Nanobody mutations at a glyoxalase-family protein surface

The target is a glyoxalase/fosfomycin resistance/dioxygenase domain-containing protein.

Target sequence: MTTRLNPYLSFRGNAREAMTKYHAVFGGDLDLAPFSMFDMPVDEAEKEWVMHGFLKTAAGHTLMGADVPSSMDLPPNGVVALTGDEPDVVRGWWDALAENGTIEVPLNQAPWGDFFGEVTDEFGIRWMVDFGDPQT

Starting nanobody sequence: EVQLVESGGGLVQAGGSLRLSCAASGFSSYVVWDGWYRQAPGKQRVVVASINTNGIALYANSVKGRFTISRDNAKNTVYLQMNSLKPEDTAVYYCARVEYDESVYYKSWGQGTQVTVSS

The site on the target combines strands bearing Asp29, Asp31, Met51, His52 and Phe54, a helical stretch with Phe35 and Phe38, and loops that include Met40, Pro41 and Met72. Residues are numbered sequentially along each chain, without an antibody numbering scheme. Every structure and outcome here is computed, and none has been confirmed by experiment. Each design is built on and compared with the current lead, initially the starting nanobody.

What happens on mutating Ile56 to Tyr in the binder's CDR2, where isoleucine rests against target Met72? The mutation is predicted to be harmless but no improvement, and it is not kept. Tyrosine retains target Met72 and reaches Pro75, an extra contact that apparently adds little.

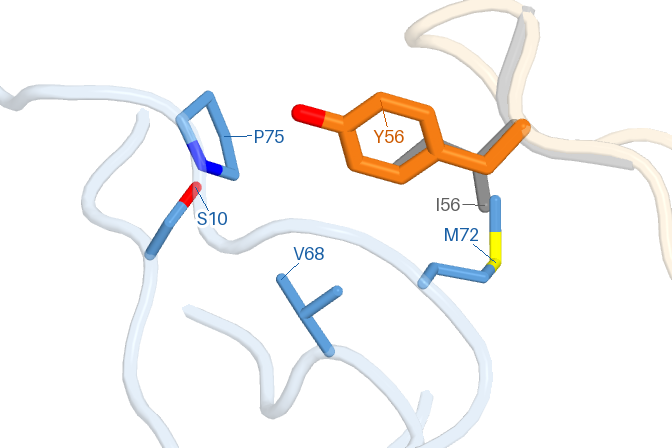
Ile56 to Tyr, with the old side chain in gray, the new one in orange and target residues, including Val68, Met72 and Pro75, in blue. Throughout, dashed lines are the polar contacts of just the one model drawn; the discussion ignores those that don't recur across predictions.

Binder Ser50, also in CDR2, touches target Met40, so what does Ser50 to Tyr do? Predicted binding is stronger, and this design becomes the current lead. Tyrosine spans target Met40 and Pro41, and fuller coverage of this nonpolar loop may explain the gain. Binder Trp33, Leu58 and Tyr105 also gain contacts, while Asn54 and Tyr100 lose some.

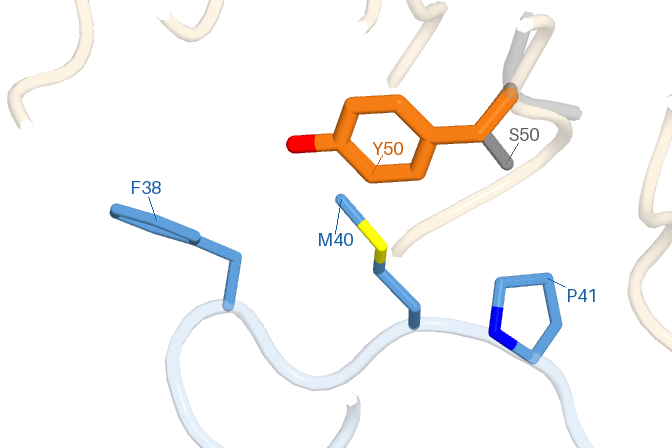
Ser50 to Tyr beside target Phe38, Met40 and Pro41.

In CDR3, binder Tyr105 lies against target Ala33, Phe38 and Met51 and hydrogen-bonds to the side chain and backbone of His52. How does Tyr105 to Asp fare? It is predicted to destabilize the complex, so tyrosine stays. Aspartate makes no lasting contact, and the binder shifts position. A short, charged side chain is probably a poor substitute in these largely nonpolar surroundings.

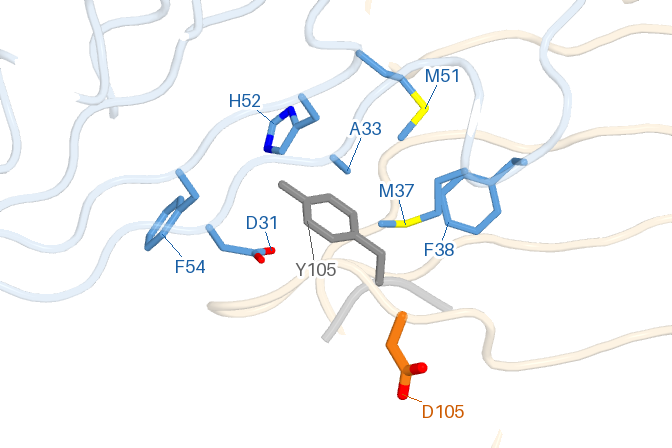
Tyr105 to Asp among target Asp31, Ala33, Phe38, Met51 and His52.

What if the binder takes Tyr50 to Lys and Tyr105 to Thr together, replacing the rings over target Pro41 and His52, respectively? The predicted effect is strongly negative, and neither is kept. No reliable binding arrangement emerges, so the new contacts are unknown. Lost aromatic packing is a plausible cause, though the blame cannot be divided.

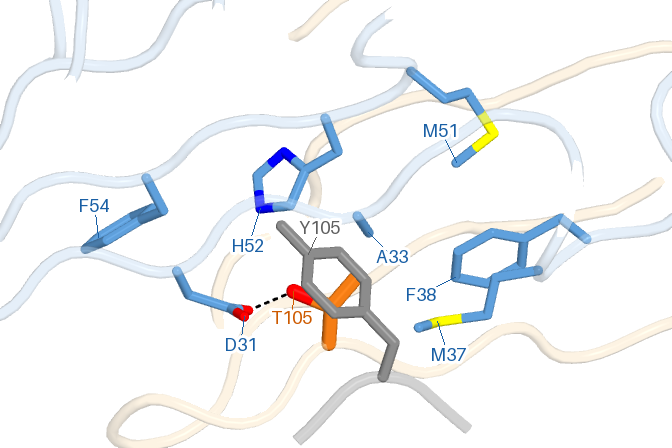
Tyr105 to Thr, with target Ala33, Phe38, Met51 and His52.

Binder Leu58 in CDR2 nestles among target Phe35, Pro41, Val42 and Pro69. What follows from Leu58 to Phe? Predicted binding is much weaker, and leucine remains. The binder can no longer be placed with confidence. Perhaps a rigid ring does not fit a space that suits a smaller, branched side chain.

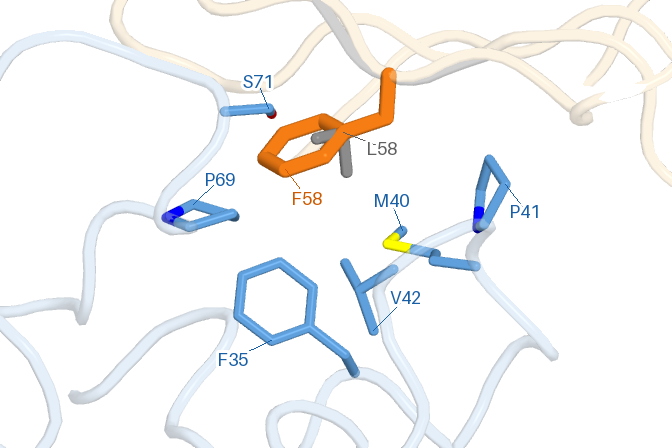
Leu58 to Phe, laid onto the earlier design's pose, with target Phe35, Pro41, Val42 and Pro69.

Binder Tyr59 in CDR2 only grazes target Pro41, while binder Val98 in CDR3 sits against target Phe38. How do Tyr59 to Trp and Val98 to Tyr perform together? The pair is predicted to be very damaging and is dropped. The modelled arrangement is too uncertain to read. Both side chains grow, so crowding is possible at either position.

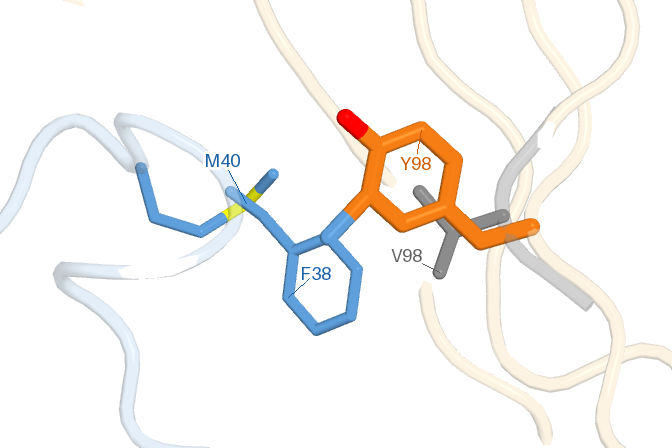
Val98 to Tyr near target Phe38 and Met40.

What about Asp101 to Leu, at a binder CDR3 position that just brushes target Met1? Predicted binding is about the same, and the current lead stands. Leucine finds no steady partner, which suggests that its nonpolar surface goes unused.

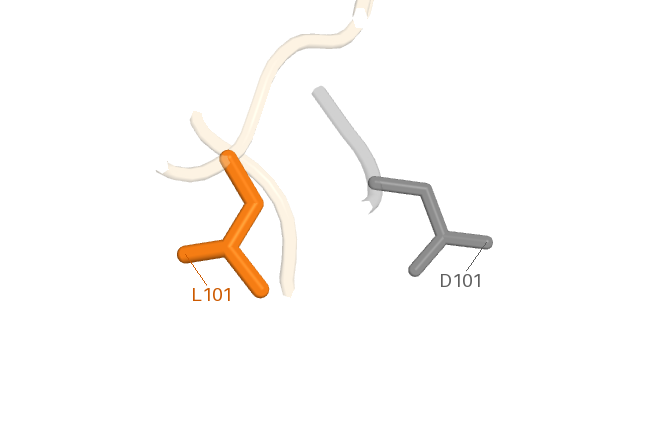
Asp101 to Leu, with the old binder laid onto the new pose and no target residue near enough to draw.

In CDR1, binder Trp33 meets target Phe35, Met40 and Met51. What is the effect of Trp33 to Leu? The mutation is predicted to be harmful and is set aside. Leucine keeps both methionines but trades target Phe35 for Phe38, and binder Tyr105 loses its hydrogen bond to the backbone of target His52. The broad indole may both fill this hydrophobic patch and steady nearby contacts.

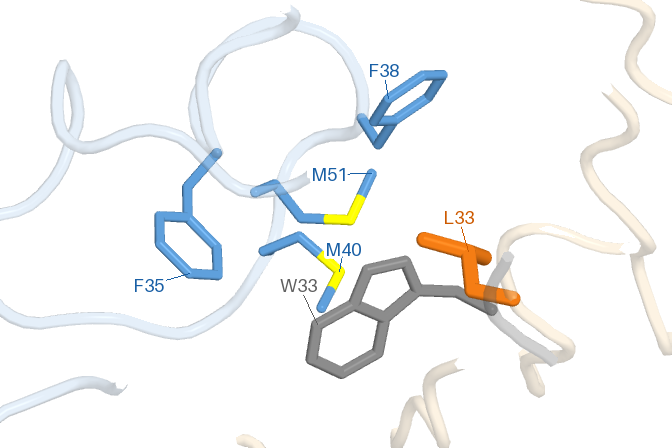
Trp33 to Leu among target Phe35, Phe38, Met40 and Met51.

Binder Tyr50 covers target Met40 and Pro41, and binder Ile56 now touches target Val68 and Met72. What comes of Tyr50 to Ser with Ile56 to Leu? The predicted effect is negative, so the current lead is unchanged. Serine holds only target Met40, and leucine only target Met72. The earlier comparison of serine with tyrosine points to position 50, although the leucine may contribute.

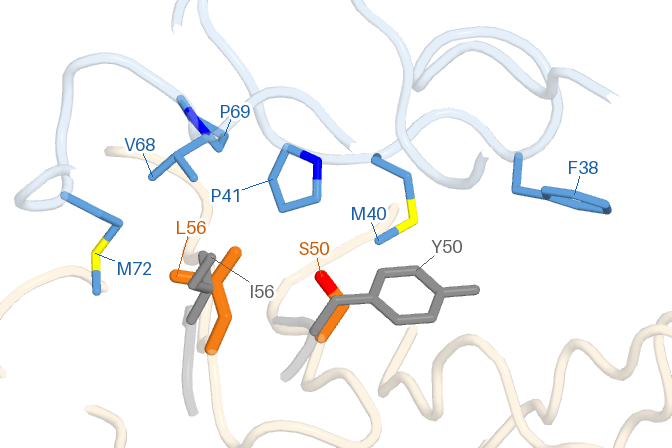
Tyr50 to Ser and Ile56 to Leu, with target Met40, Pro41, Val68 and Met72.

How does the binder respond to Tyr106 to Gln in CDR3, where tyrosine has only a glancing contact with target Phe38? This mutation is predicted to be advantageous and joins Tyr50 in the current lead. Glutamine scarcely meets the target either, so its own contacts do not explain the result. The benefit may be indirect: binder Trp33 gains a hydrogen bond to the backbone of target Met51, although binder Ile56 loses target Val68.

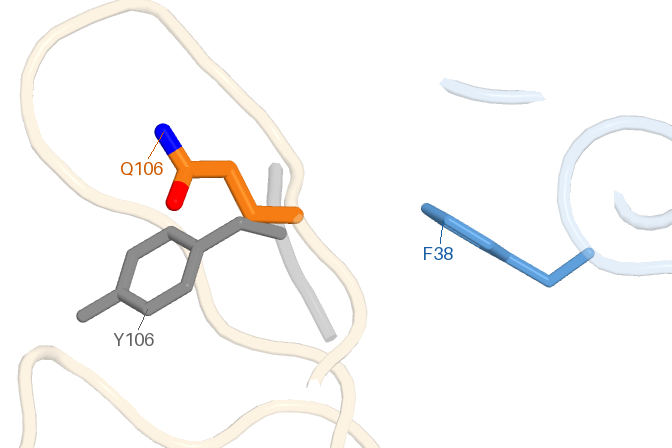
Tyr106 to Gln near target Phe38.

Binder Glu102 in CDR3 has no regular partner on the target. Does Glu102 to Asp matter? It is predicted to be tolerated without benefit, and glutamate stays. Aspartate keeps the charge and likewise makes no steady contact, so the interface probably changes little.

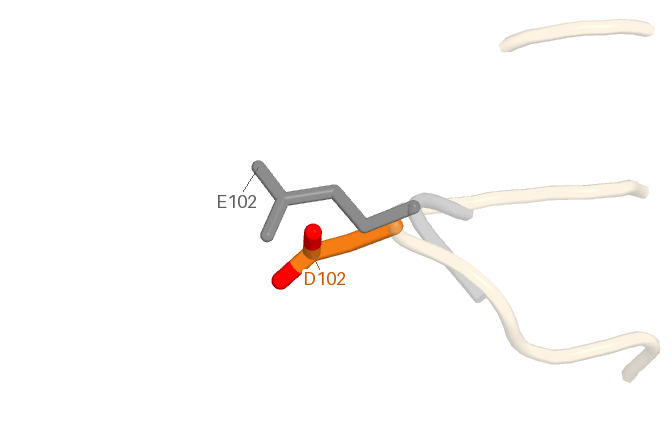
Glu102 to Asp, with no target residue close enough to show.

Binder Ser29 in CDR1 makes no consistent contact, whereas binder Lys107 in CDR3 leans on target Phe38. What do Ser29 to Arg and Lys107 to Tyr do together? They are predicted to destabilize the complex greatly, and both are discarded. Arginine finds no partner, while tyrosine touches target Phe38 and hydrogen-bonds to its backbone. However, binder Trp33 loses its bond to target Met51, and binder Tyr50 slips off target Pro41. Such losses may outweigh the new bond, and either mutation could be responsible.

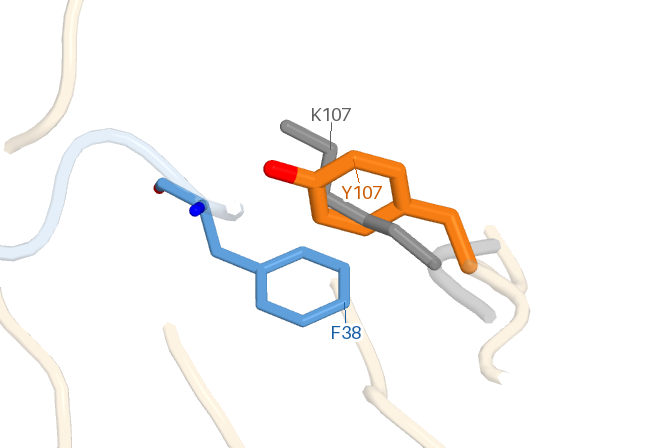
Lys107 to Tyr beside target Phe38.

What happens with Tyr50 to Phe, which removes the hydroxyl from the binder's ring over target Met40 and Pro41? Predicted binding is far weaker, so tyrosine is retained. Phenylalanine touches only target Met40, and binder Trp33 loses both target Phe35 and its bond to Met51. The hydroxyl may help seat the ring, but it shows no hydrogen bond to the target, and the contacts do not fully explain so large a loss.

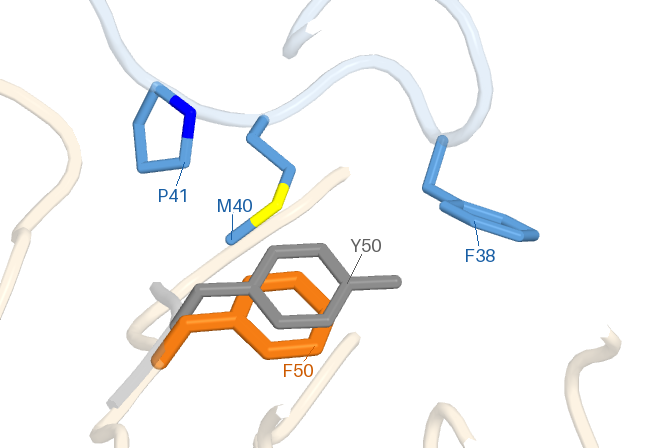
Tyr50 to Phe, with target Phe38, Met40 and Pro41.

In the current lead's CDR3, Ser103 only skims target Asp31, and Lys107 rests on target Phe38. How do Ser103 to Arg and Lys107 to Arg fare? Together they are predicted to be helpful, and both enter the current lead. Arg103 forms salt bridges with target Asp29 and Asp31, while Arg107 keeps the contact with target Phe38. Pairing a long, positive side chain with the acidic strand is the likeliest reason, though neither mutation is tested alone.

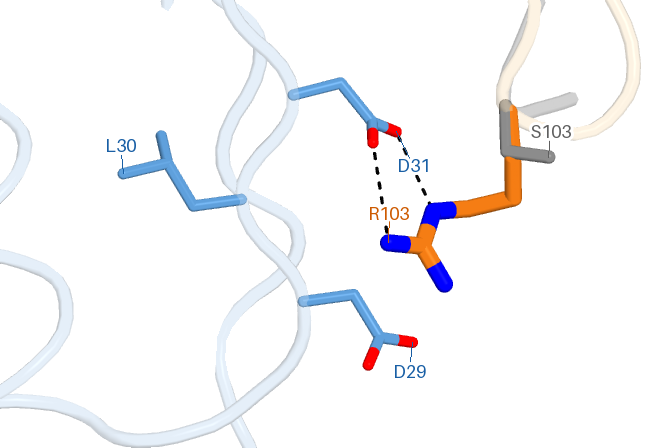
Ser103 to Arg beside target Asp29, Leu30 and Asp31.

Binder Val98 also touches target Phe38, so what does Val98 to Ile bring? The predicted effect is neutral, and valine stays. Isoleucine reaches target Met40 as well, and binder Arg107 gains a hydrogen bond to the backbone of target Phe38. There seems to be room for an extra carbon but little reward for it.

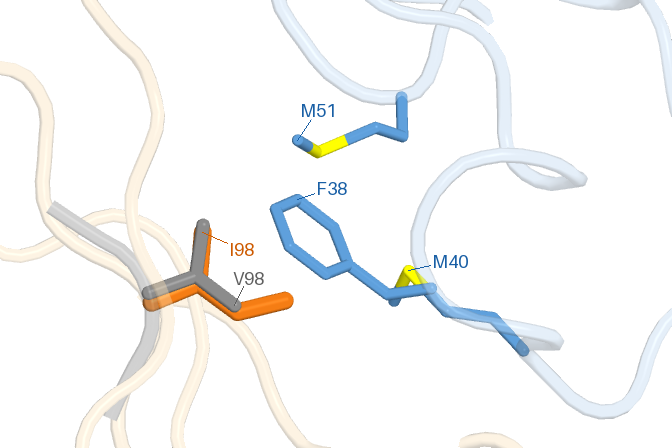
Val98 to Ile near target Phe38, Met40 and Met51.

Binder Tyr100 in CDR3 hydrogen-bonds to target Asp31 and lies against target Phe54, while binder Arg103 bridges the target's Asp29 and Asp31. What results from Tyr100 to Asn with Arg103 to Lys? The combination is predicted to be very harmful and is not kept. Asparagine hardly reaches target Asp31, and lysine pairs only with target Asp29. Both shorter side chains loosen the hold on Asp31, a likely cause, but their effects cannot be separated.

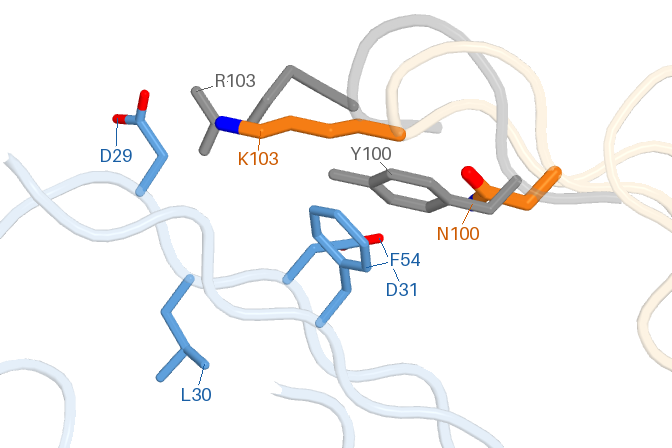
Tyr100 to Asn and Arg103 to Lys, with target Asp29, Asp31 and Phe54.

The best design overall carries Ser50 to Tyr, Ser103 to Arg, Tyr106 to Gln and Lys107 to Arg. Its interface is modelled with confidence, and its predicted binding is much stronger than the starting nanobody's.

Final sequence: EVQLVESGGGLVQAGGSLRLSCAASGFSSYVVWDGWYRQAPGKQRVVVAYINTNGIALYANSVKGRFTISRDNAKNTVYLQMNSLKPEDTAVYYCARVEYDERVYQRSWGQGTQVTVSS

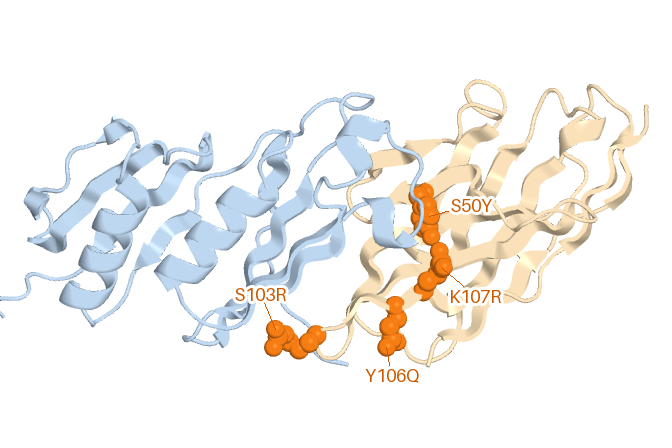
The whole final complex, with the target pale blue, the binder pale orange and side chains that differ from the start as orange spheres.

Against this target, the predictions favor covering the nonpolar patch around Phe35, Met40 and Pro41 with a broad tryptophan at binder position 33, specifically tyrosine at 50 and a branched leucine at 58. Along the target's strands, they favor binder tyrosines at 100 and 105, which combine packing with hydrogen bonds, and arginine at 103 to span the aspartates. Glutamine is preferred to tyrosine at binder position 106, while valine or isoleucine at 98 and arginine at 107 suit target Phe38.

The predictions argue against shrinking the binder's aromatic anchors or placing phenylalanine at 50 or 58. Tyrosine at 98 or 107 is also suspect, although each appears only alongside another mutation.